Variants of a minibinder against a Bacteroidales DUF4376 protein

The target was a DUF4376 domain-containing protein from Bacteroidales.

Target sequence: MYWRDGFYSKPVDGGVEISMEYYKELLEGQDGGLLILEDETGIPVLRMYEPSIEELRIIKLQELEEYDRSSAVNTISIGGVSGWLDKATRVGLMNSISVEQESGRTETSIWLGDHRFIMPITEAVGILRQIEIYTVDCNNVTREHAAAIRGLRSKEDIEAYDFKTGYPDRPCFTV

Starting binder sequence: MTEREKAMKLIVANYQIGGIAILIARREDTIRKGDGDNMEDAREILAFAQKILANLLARLEAIKNAPN

This is the structural model for those sequences.
């Protein structure tokens, strides 16, 4: 059994001979989550995975994307109740409020989860507009973090980068 | 598990599966050609690799389905 960047049943140029028992030990180590790598002399050994700079950067960017979509960012308070209105809901509300106003109504409802808030249409439109500005600002912060992470050049700097900073305060509305 | 732990475990599993898939292909080719000096050893090498591959594939699925 021979090793040179993989296992061979026949001798390979520059390869290292290994026993069947050692072959099985190496494969069993992979079942335990280790990688088969070469030591400084070319002998296959089991090592823990150590991510590259590029792999660390990709992971950090994925963590940022998850944070941006999370309730740490996507959150408001109306009348002391915490929740979120997603983009489809906000677009739908602006459309339905426009029709209500044309029909002569002066009040509308915003539901946050199972909580109904009845308010003047002018107040509801103001709340929805402030949420839109909040989301623009959050998106710009997320994009600035992504650009900063892409520019980092060491594993230490990538691991230490804190993308939870710079976000606007959660919007809070009294009704 | 954290998204970082999940991502790292997926990378490791893919490296391991890729390496063992090449090993299996080489042993299957040896057996098909009757090209080995010891066909019993070739079959033993293949059987062990297939066992470990099955475990790695099961682990890959477990990682994919793990909750955060």
């Amino acid at each position: 059994m021979y090793w040179r960047d993989g296992f061979y049943s026949k001798p390979v140029d520059g390869g290292v001979e290994i026993s069947m028992e050692y072959y099985k030990e190496l494969l069993e180590g992979q079942d335990g989550g280790l990688l088969i790598l070469e030591d400084e002399t070319g002998i296959p050994v089991l090592r823990m995975y150590e991510p590259s700079i590029e792999e660390l950067r990709i992971i950090k960017l994925q963590e940022l994307e998850e944070y941006d979509r999370s309730s740490a960012v996507n959150t408001i308070s109306i009348g002391g109740v915490s929740g979120w209105l997603d983009k489809a809901t906000r677009v739908g509300l602006m459309n339905s409020i426009s029709v209500e106003q044309e029909s002569g109504r002066t009040e509308t409802s915003i539901w946050l989860g199972d909580h109904r808030f009845i308010m003047p249409i002018t107040e509801a439109v103001g709340i929805l507009r402030q949420i839109e500005i909040y989301t623009v600002d959050c998106n710009n912060v997320t994009r600035e973090h992504a650009a900063a992470i892409r520019g980092l050049r060491s594993k230490e700097d990538i691991e230490a980068y804190d993308f939870k900073t710079g976000y606007p305060d959660r919007p809070c509305f009294t009704v | 598990m954290t998204e970082r732990e999940k991502a790292m475990k997926l990378i490791v599993a893919n490296y391991q599966i890729g390496g063992i898939a090449i090993l299996i292909a080489r042993r299957e080719d040896t057996i098909r050609k009757g090209d080995g000096d010891n066909m019993e050893d070739a079959r033993e090498i293949l059987a062990f690799a297939q066992k470990i591959l099955a475990n790695l594939l099961a682990r890959l699925e477990a990682i994919k389905n793990a909750p955060n």

All structures and all effects of sequence changes described here were computed predictions, not measurements.

The first candidate carried L23F in the binder's first helix and R59Q in its second. These swaps were predicted to strongly disfavor binding compared with the starting design, which remained the reference, meaning the best design so far. Binder L23 had rested against target F7, Y23 and L27, while binder R59 had hydrogen-bonded to the backbone of target D31. The candidate could not be placed reliably on the target. A phenyl ring may have crowded the hydrophobic patch, or glutamine may have fallen short of the backbone, but the two effects could not be separated.

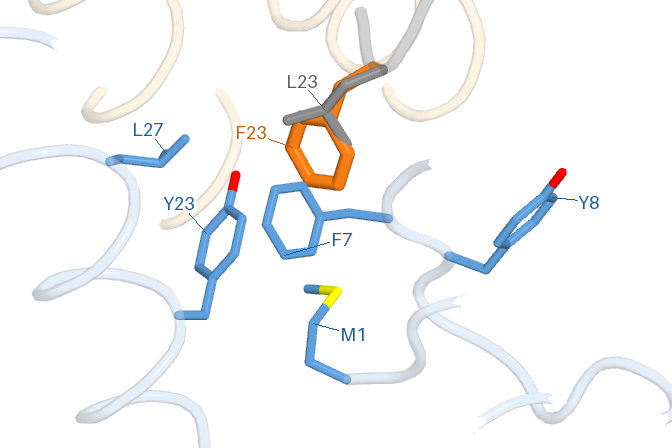
Binder swap L23F beside target F7, Y23 and L27, with the old side chain gray, the new one orange and target residues blue. In every panel, a dashed line is a polar contact in that particular model; the text follows the consensus of the predictions, so the two can differ.

The pair I11L and Q16Y, both in the first helix, fell far below the reference in predicted binding. Binder I11 had lain against target Y49 and I59. Binder Q16 had hydrogen-bonded to the backbone of target Q30 and L34 and packed against Q30 and L35. No dependable complex emerged to show the new contacts. Tyrosine cannot reproduce the hydrogen-bonding geometry of an amide, although the altered branching at position 11 may also have mattered.

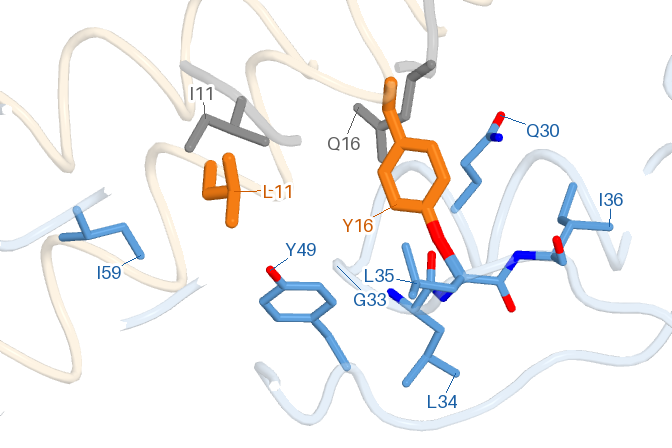
Binder swaps Q16Y and I11L with target Q30, L34, L35, Y49 and I59.

R4K, near the start of the first helix, gave a far worse predicted binder. The arginine had leaned on target I59 and formed a salt bridge with target E159, whereas the lysine variant's position was uncertain. Since the charge was conserved, the longer reach or broader hydrogen-bonding head of arginine was probably what counted.

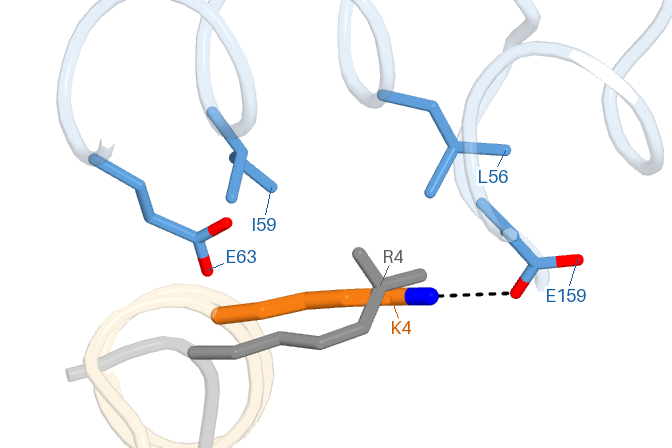
Binder swap R4K near target I59, E63 and E159.

With L23V, the binder was predicted to hold the target far less tightly, and no clear binding mode was found. Valine is shorter than leucine and less favorable in a helix, so it plausibly failed to cover target F7, Y23 and L27 as leucine had.

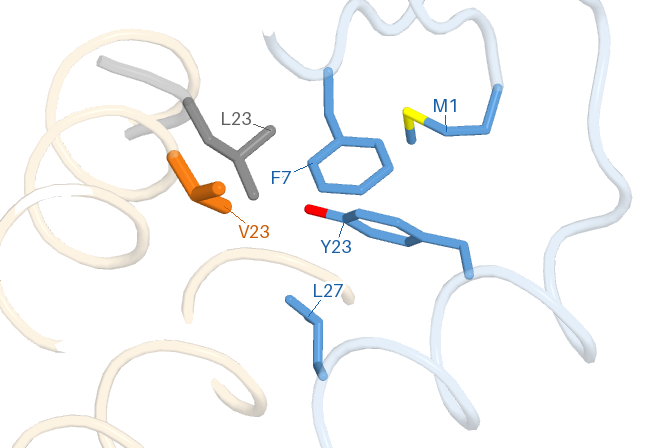
Binder swap L23V facing target M1, F7, Y23 and L27.

When L23A was applied together with A47E in the second helix, predicted binding dropped steeply. The modelled complex was too uncertain to interpret. Binder A47 had made no lasting contact with the target, whereas alanine at position 23 removed most of a packed side chain. The valine result made that truncation the likelier cause, though the added glutamate could not be excluded.

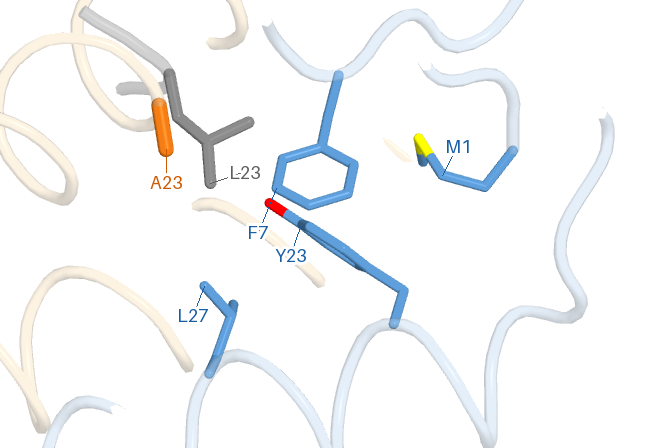
Binder swap L23A with target M1, F7, Y23 and L27.

N55K, in the second helix, was predicted to favor binding, and this candidate became the reference. The asparagine had both touched and hydrogen-bonded to target D31; lysine kept only the packing. Elsewhere, binder R27 no longer packed against target S9, nor binder I52 against target D31. These contacts did not explain the gain. A positive charge near the aspartate may have helped, although no salt bridge appeared.

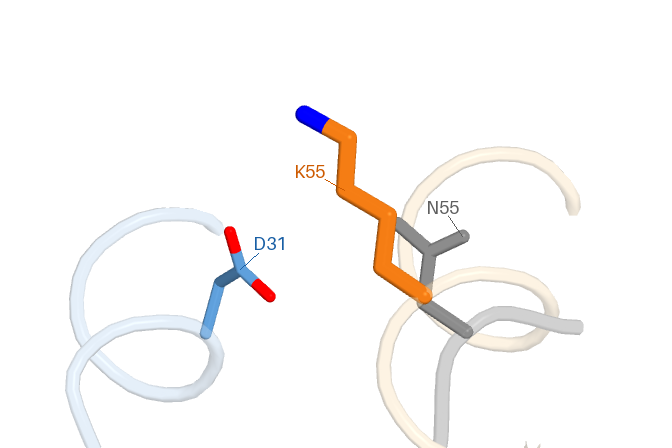
Binder swap N55K next to target D31.

The candidate with I45Y, also in the second helix, roughly matched the reference in predicted binding and was not carried forward. Like isoleucine, tyrosine lay against target M1, M20 and Y23, and its backbone hydrogen-bonded to that Y23. Binder L23 gained contact with target L27, binder R27 with target M1, and binder T30 formed a hydrogen bond to target S9, all without evident benefit. The site seemed to have room for a ring but no need of one.

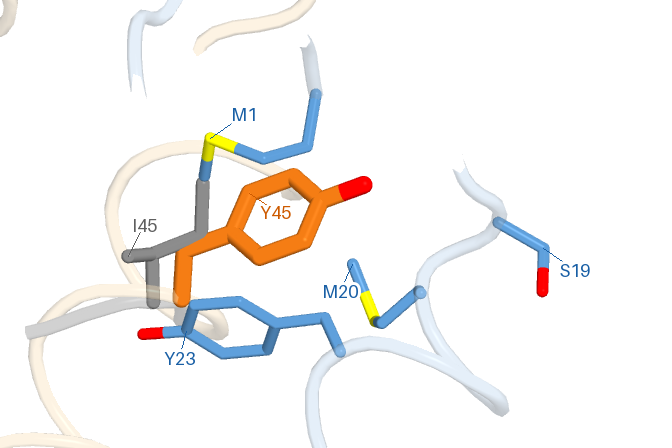
Binder swap I45Y among target M1, S19, M20 and Y23.

L23M made a worse binder in the prediction. In the current reference the leucine packed only against target Y23, while methionine reached target F7 and L27 as well, so the contacts alone did not account for the loss. Ordering a flexible side chain may have cost more than the wider contact returned. Taken with the earlier swaps here, this suggested a preference for leucine's particular shape.

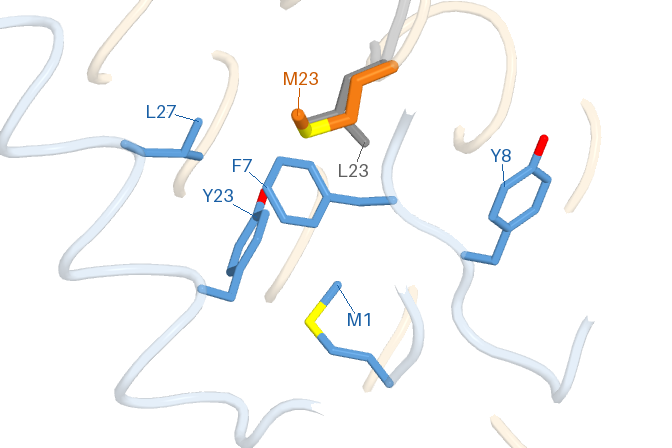
Binder swap L23M beside target F7, Y8, Y23 and L27.

With A7K in the first helix, the modelled binder appeared to grip the target more tightly, and the swap joined N55K in the reference. Alanine had only grazed target I59. Lysine extended along target Q62 and formed a salt bridge with target E66. Binder Y15 also gained contact with target Y49, while binder R4 came near the like charge of target K60. The likely benefit was a positive partner for E66, which in the starting design had sat near the binder's negatively charged E3.

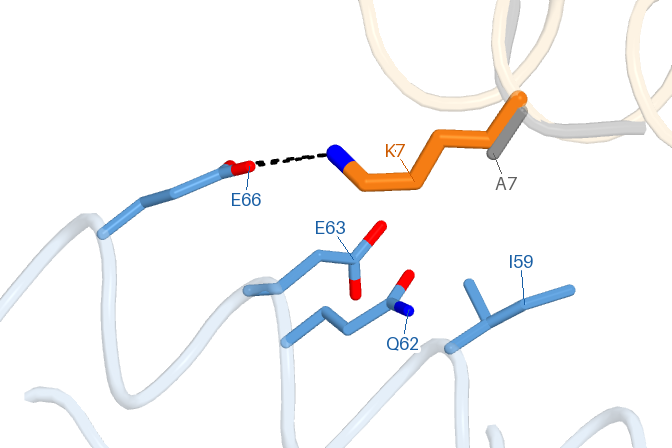
Binder swap A7K with target I59, Q62, E63 and E66.

When D35S was made in the loop between the binder's helices, predicted binding stayed about level, and the reference was retained. Aspartate had made a backbone hydrogen bond with target K10, which serine merely brushed. This loop contact apparently contributed little.

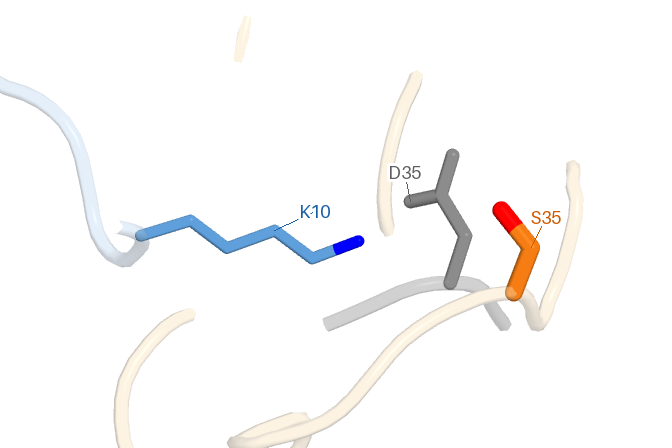
Binder swap D35S near target K10.

V12T in the first helix and L56M in the second together had a roughly neutral influence on computed binding, and neither was kept. Binder V12 had nestled against target G33, L35 and Y49; threonine held on to G33 and L35 but lost Y49. At binder position 56, methionine touched target Q30 as leucine had. Threonine shares valine's branched shape, which may explain why its hydroxyl was tolerated.

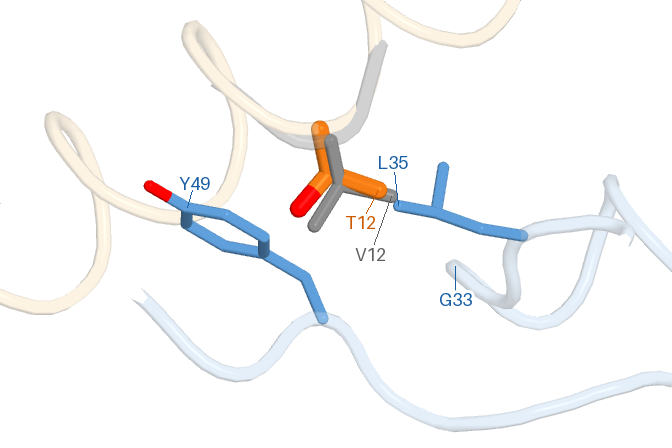
Binder swap V12T against target G33, L35 and Y49.

The V12S candidate was predicted to underperform the reference by a wide margin, with no trustworthy placement on the target. Serine is polar like threonine but lacks its methyl group. The contrast suggested that position 12 needed enough branched bulk to fill the space by target G33 and L35.

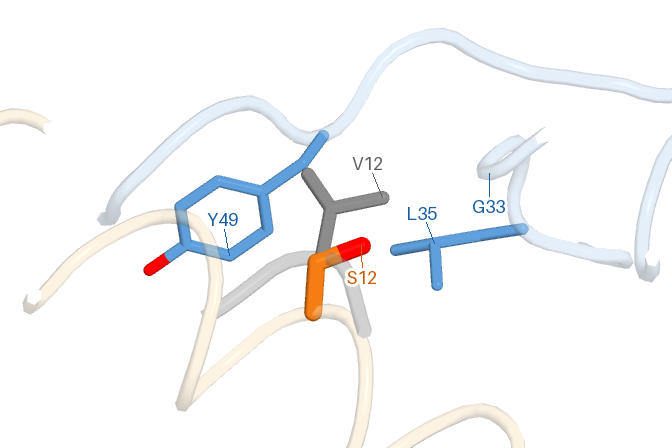
Binder swap V12S against target G33, L35 and Y49.

Q16T yielded a much poorer predicted binder, whose bound arrangement was unresolved. Threonine can form hydrogen bonds, but was probably too short to reach the backbone of target Q30 and L34 as glutamine had. This single swap showed that position 16 was sensitive in its own right, consistent with the earlier pair containing Q16Y.

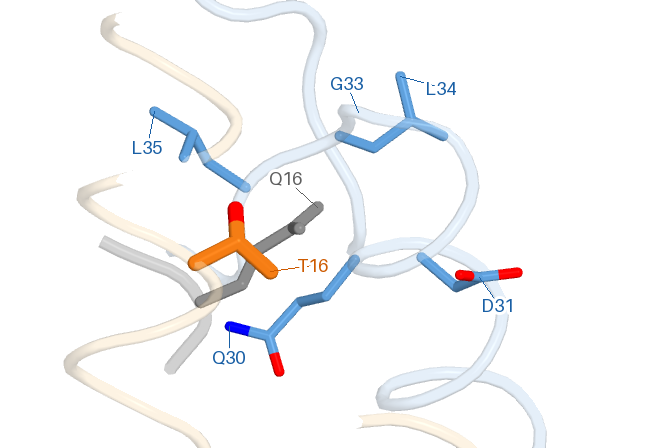
Binder swap Q16T with target Q30, D31, L34 and L35.

With R4K, now alongside K7 and K55, the binder was again predicted to attach far more weakly. In this reference the arginine bridged to target E63 and E159 and lay against target I59, despite the nearby charge of target K60. The candidate gave no reliable complex, but lysine's compact amino group seemed ill suited to spanning those glutamates.

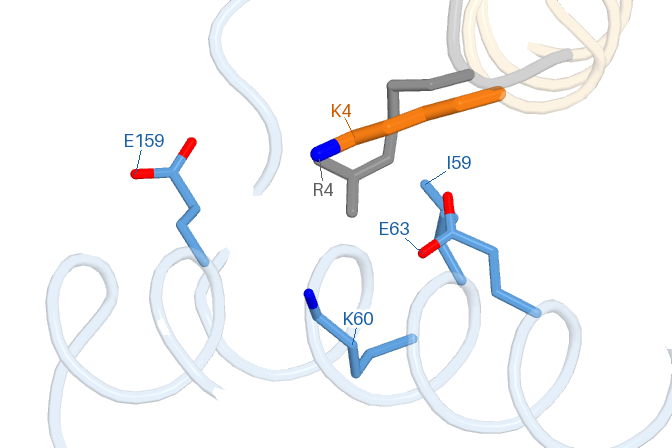
Binder swap R4K among target I59, K60, E63 and E159.

When Y15K and R27L were applied to the first helix, predicted binding rose, and both entered the reference. Binder Y15 had packed against target L35 and Y49 and hydrogen-bonded to target E55. Lysine retained the L35 contact and met E55 in a salt bridge. Binder R27 had touched target Y8 and hydrogen-bonded to the backbone of target F7; leucine only skimmed target S9, and binder R26 took over the bond to F7. Packing was lost between binder M8 and target P51, and between binder E44 and target M20. The new charge pair was a plausible source of the gain, but neither swap was tested alone.

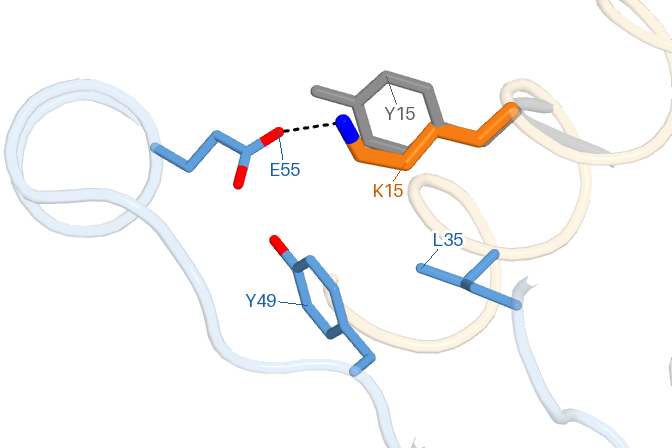
Binder swap Y15K beside target L35, Y49 and E55.

R4K in this updated reference was predicted to disfavor binding, though less severely than before. Arginine had paired with target E63 and E159, whereas lysine bridged only to E159. Binder K7 gained packing against target E63, evidently without making up the difference. This supported the inference that arginine's forked head suited the neighboring carboxylates better.

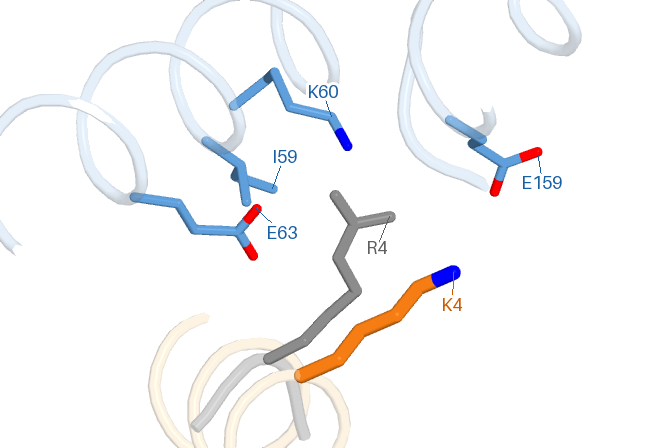
Binder swap R4K with target I59, K60, E63 and E159.

The I11Y candidate trailed the reference in predicted binding. Isoleucine had contacted target Y49 and I59, but tyrosine kept only Y49. Binder M8 shifted from target I59 to P51, and binder K15 lost its salt bridge with target E55, although binder K55 regained contact with target D31. The ring seemed to fit poorly and to unsettle its neighbors along the helix.

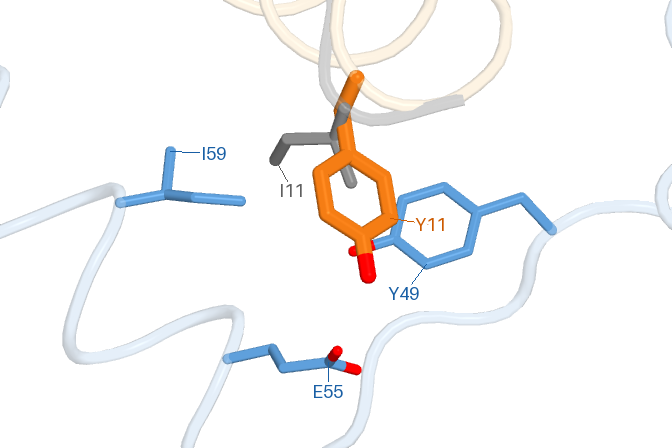
Binder swap I11Y near target Y49, E55 and I59.

I45Y, tried on the current reference, brought essentially no change in predicted binding and was set aside. Tyrosine preserved isoleucine's contacts with target M1, M20 and Y23 and added a hydrogen bond to the M1 backbone. Binder T30, D35 and E44 gained contacts with target S9, K10 and M20, respectively. As before, a more extensive interface did not translate into a better prediction.

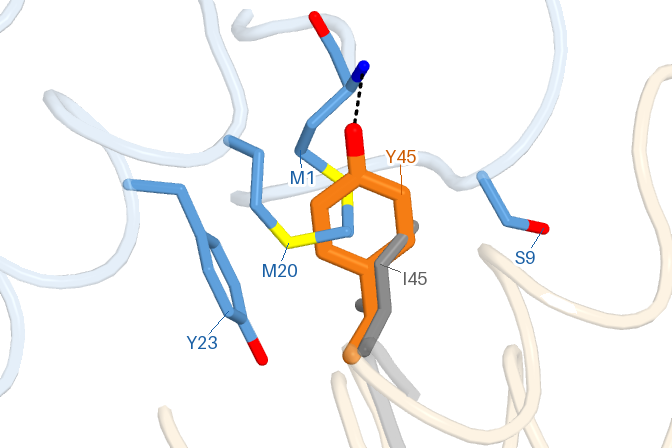
Binder swap I45Y with target M1, S9, M20 and Y23.

The best design overall carried A7K, Y15K, R27L and N55K. It ranked far above the starting design in predicted binding, and its interface was modelled with confidence.

Final binder sequence: MTEREKKMKLIVANKQIGGIAILIARLEDTIRKGDGDNMEDAREILAFAQKILAKLLARLEAIKNAPN

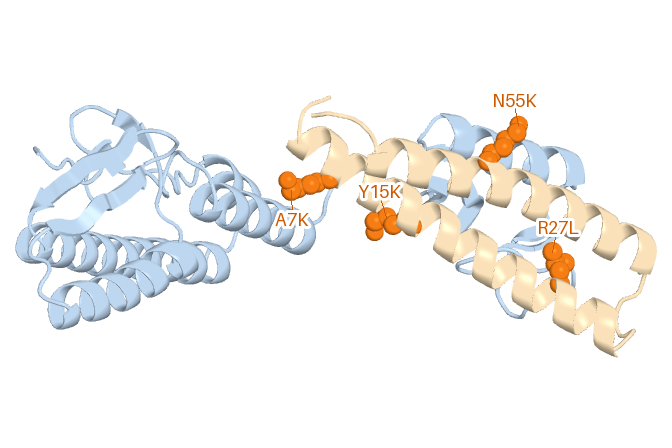
The whole final complex, with the target pale blue, the binder pale orange and the side chains that differ from the start as orange spheres.

For this target, the predictions favored long, positively charged side chains facing its acidic helical residues: binder R4 for target E63 and E159, binder K7 for target E66, and binder K15, tested only together with L27, for target E55. Lysine was also preferred to asparagine at binder position 55, near target D31, although it made no steady contact in the final complex.

Along the rest of the first helix, the predictions favored a close fit: isoleucine at 11 against target Y49 and I59, a small branched residue at 12 against target L35, glutamine at 16 to reach the target backbone, and leucine at 23 against target F7 and Y23. On the second helix, position 45 accepted isoleucine or tyrosine, while binder F48 and I52 covered target L27 and E28 but were never varied. Binder positions 35 and 56 tolerated the swaps tried. The changes to avoid, by these predictions, were lysine at 4, a bulky ring at 11, trimming 12 to serine, and replacing the binder's Q16 or L23, even with a residue of similar polarity.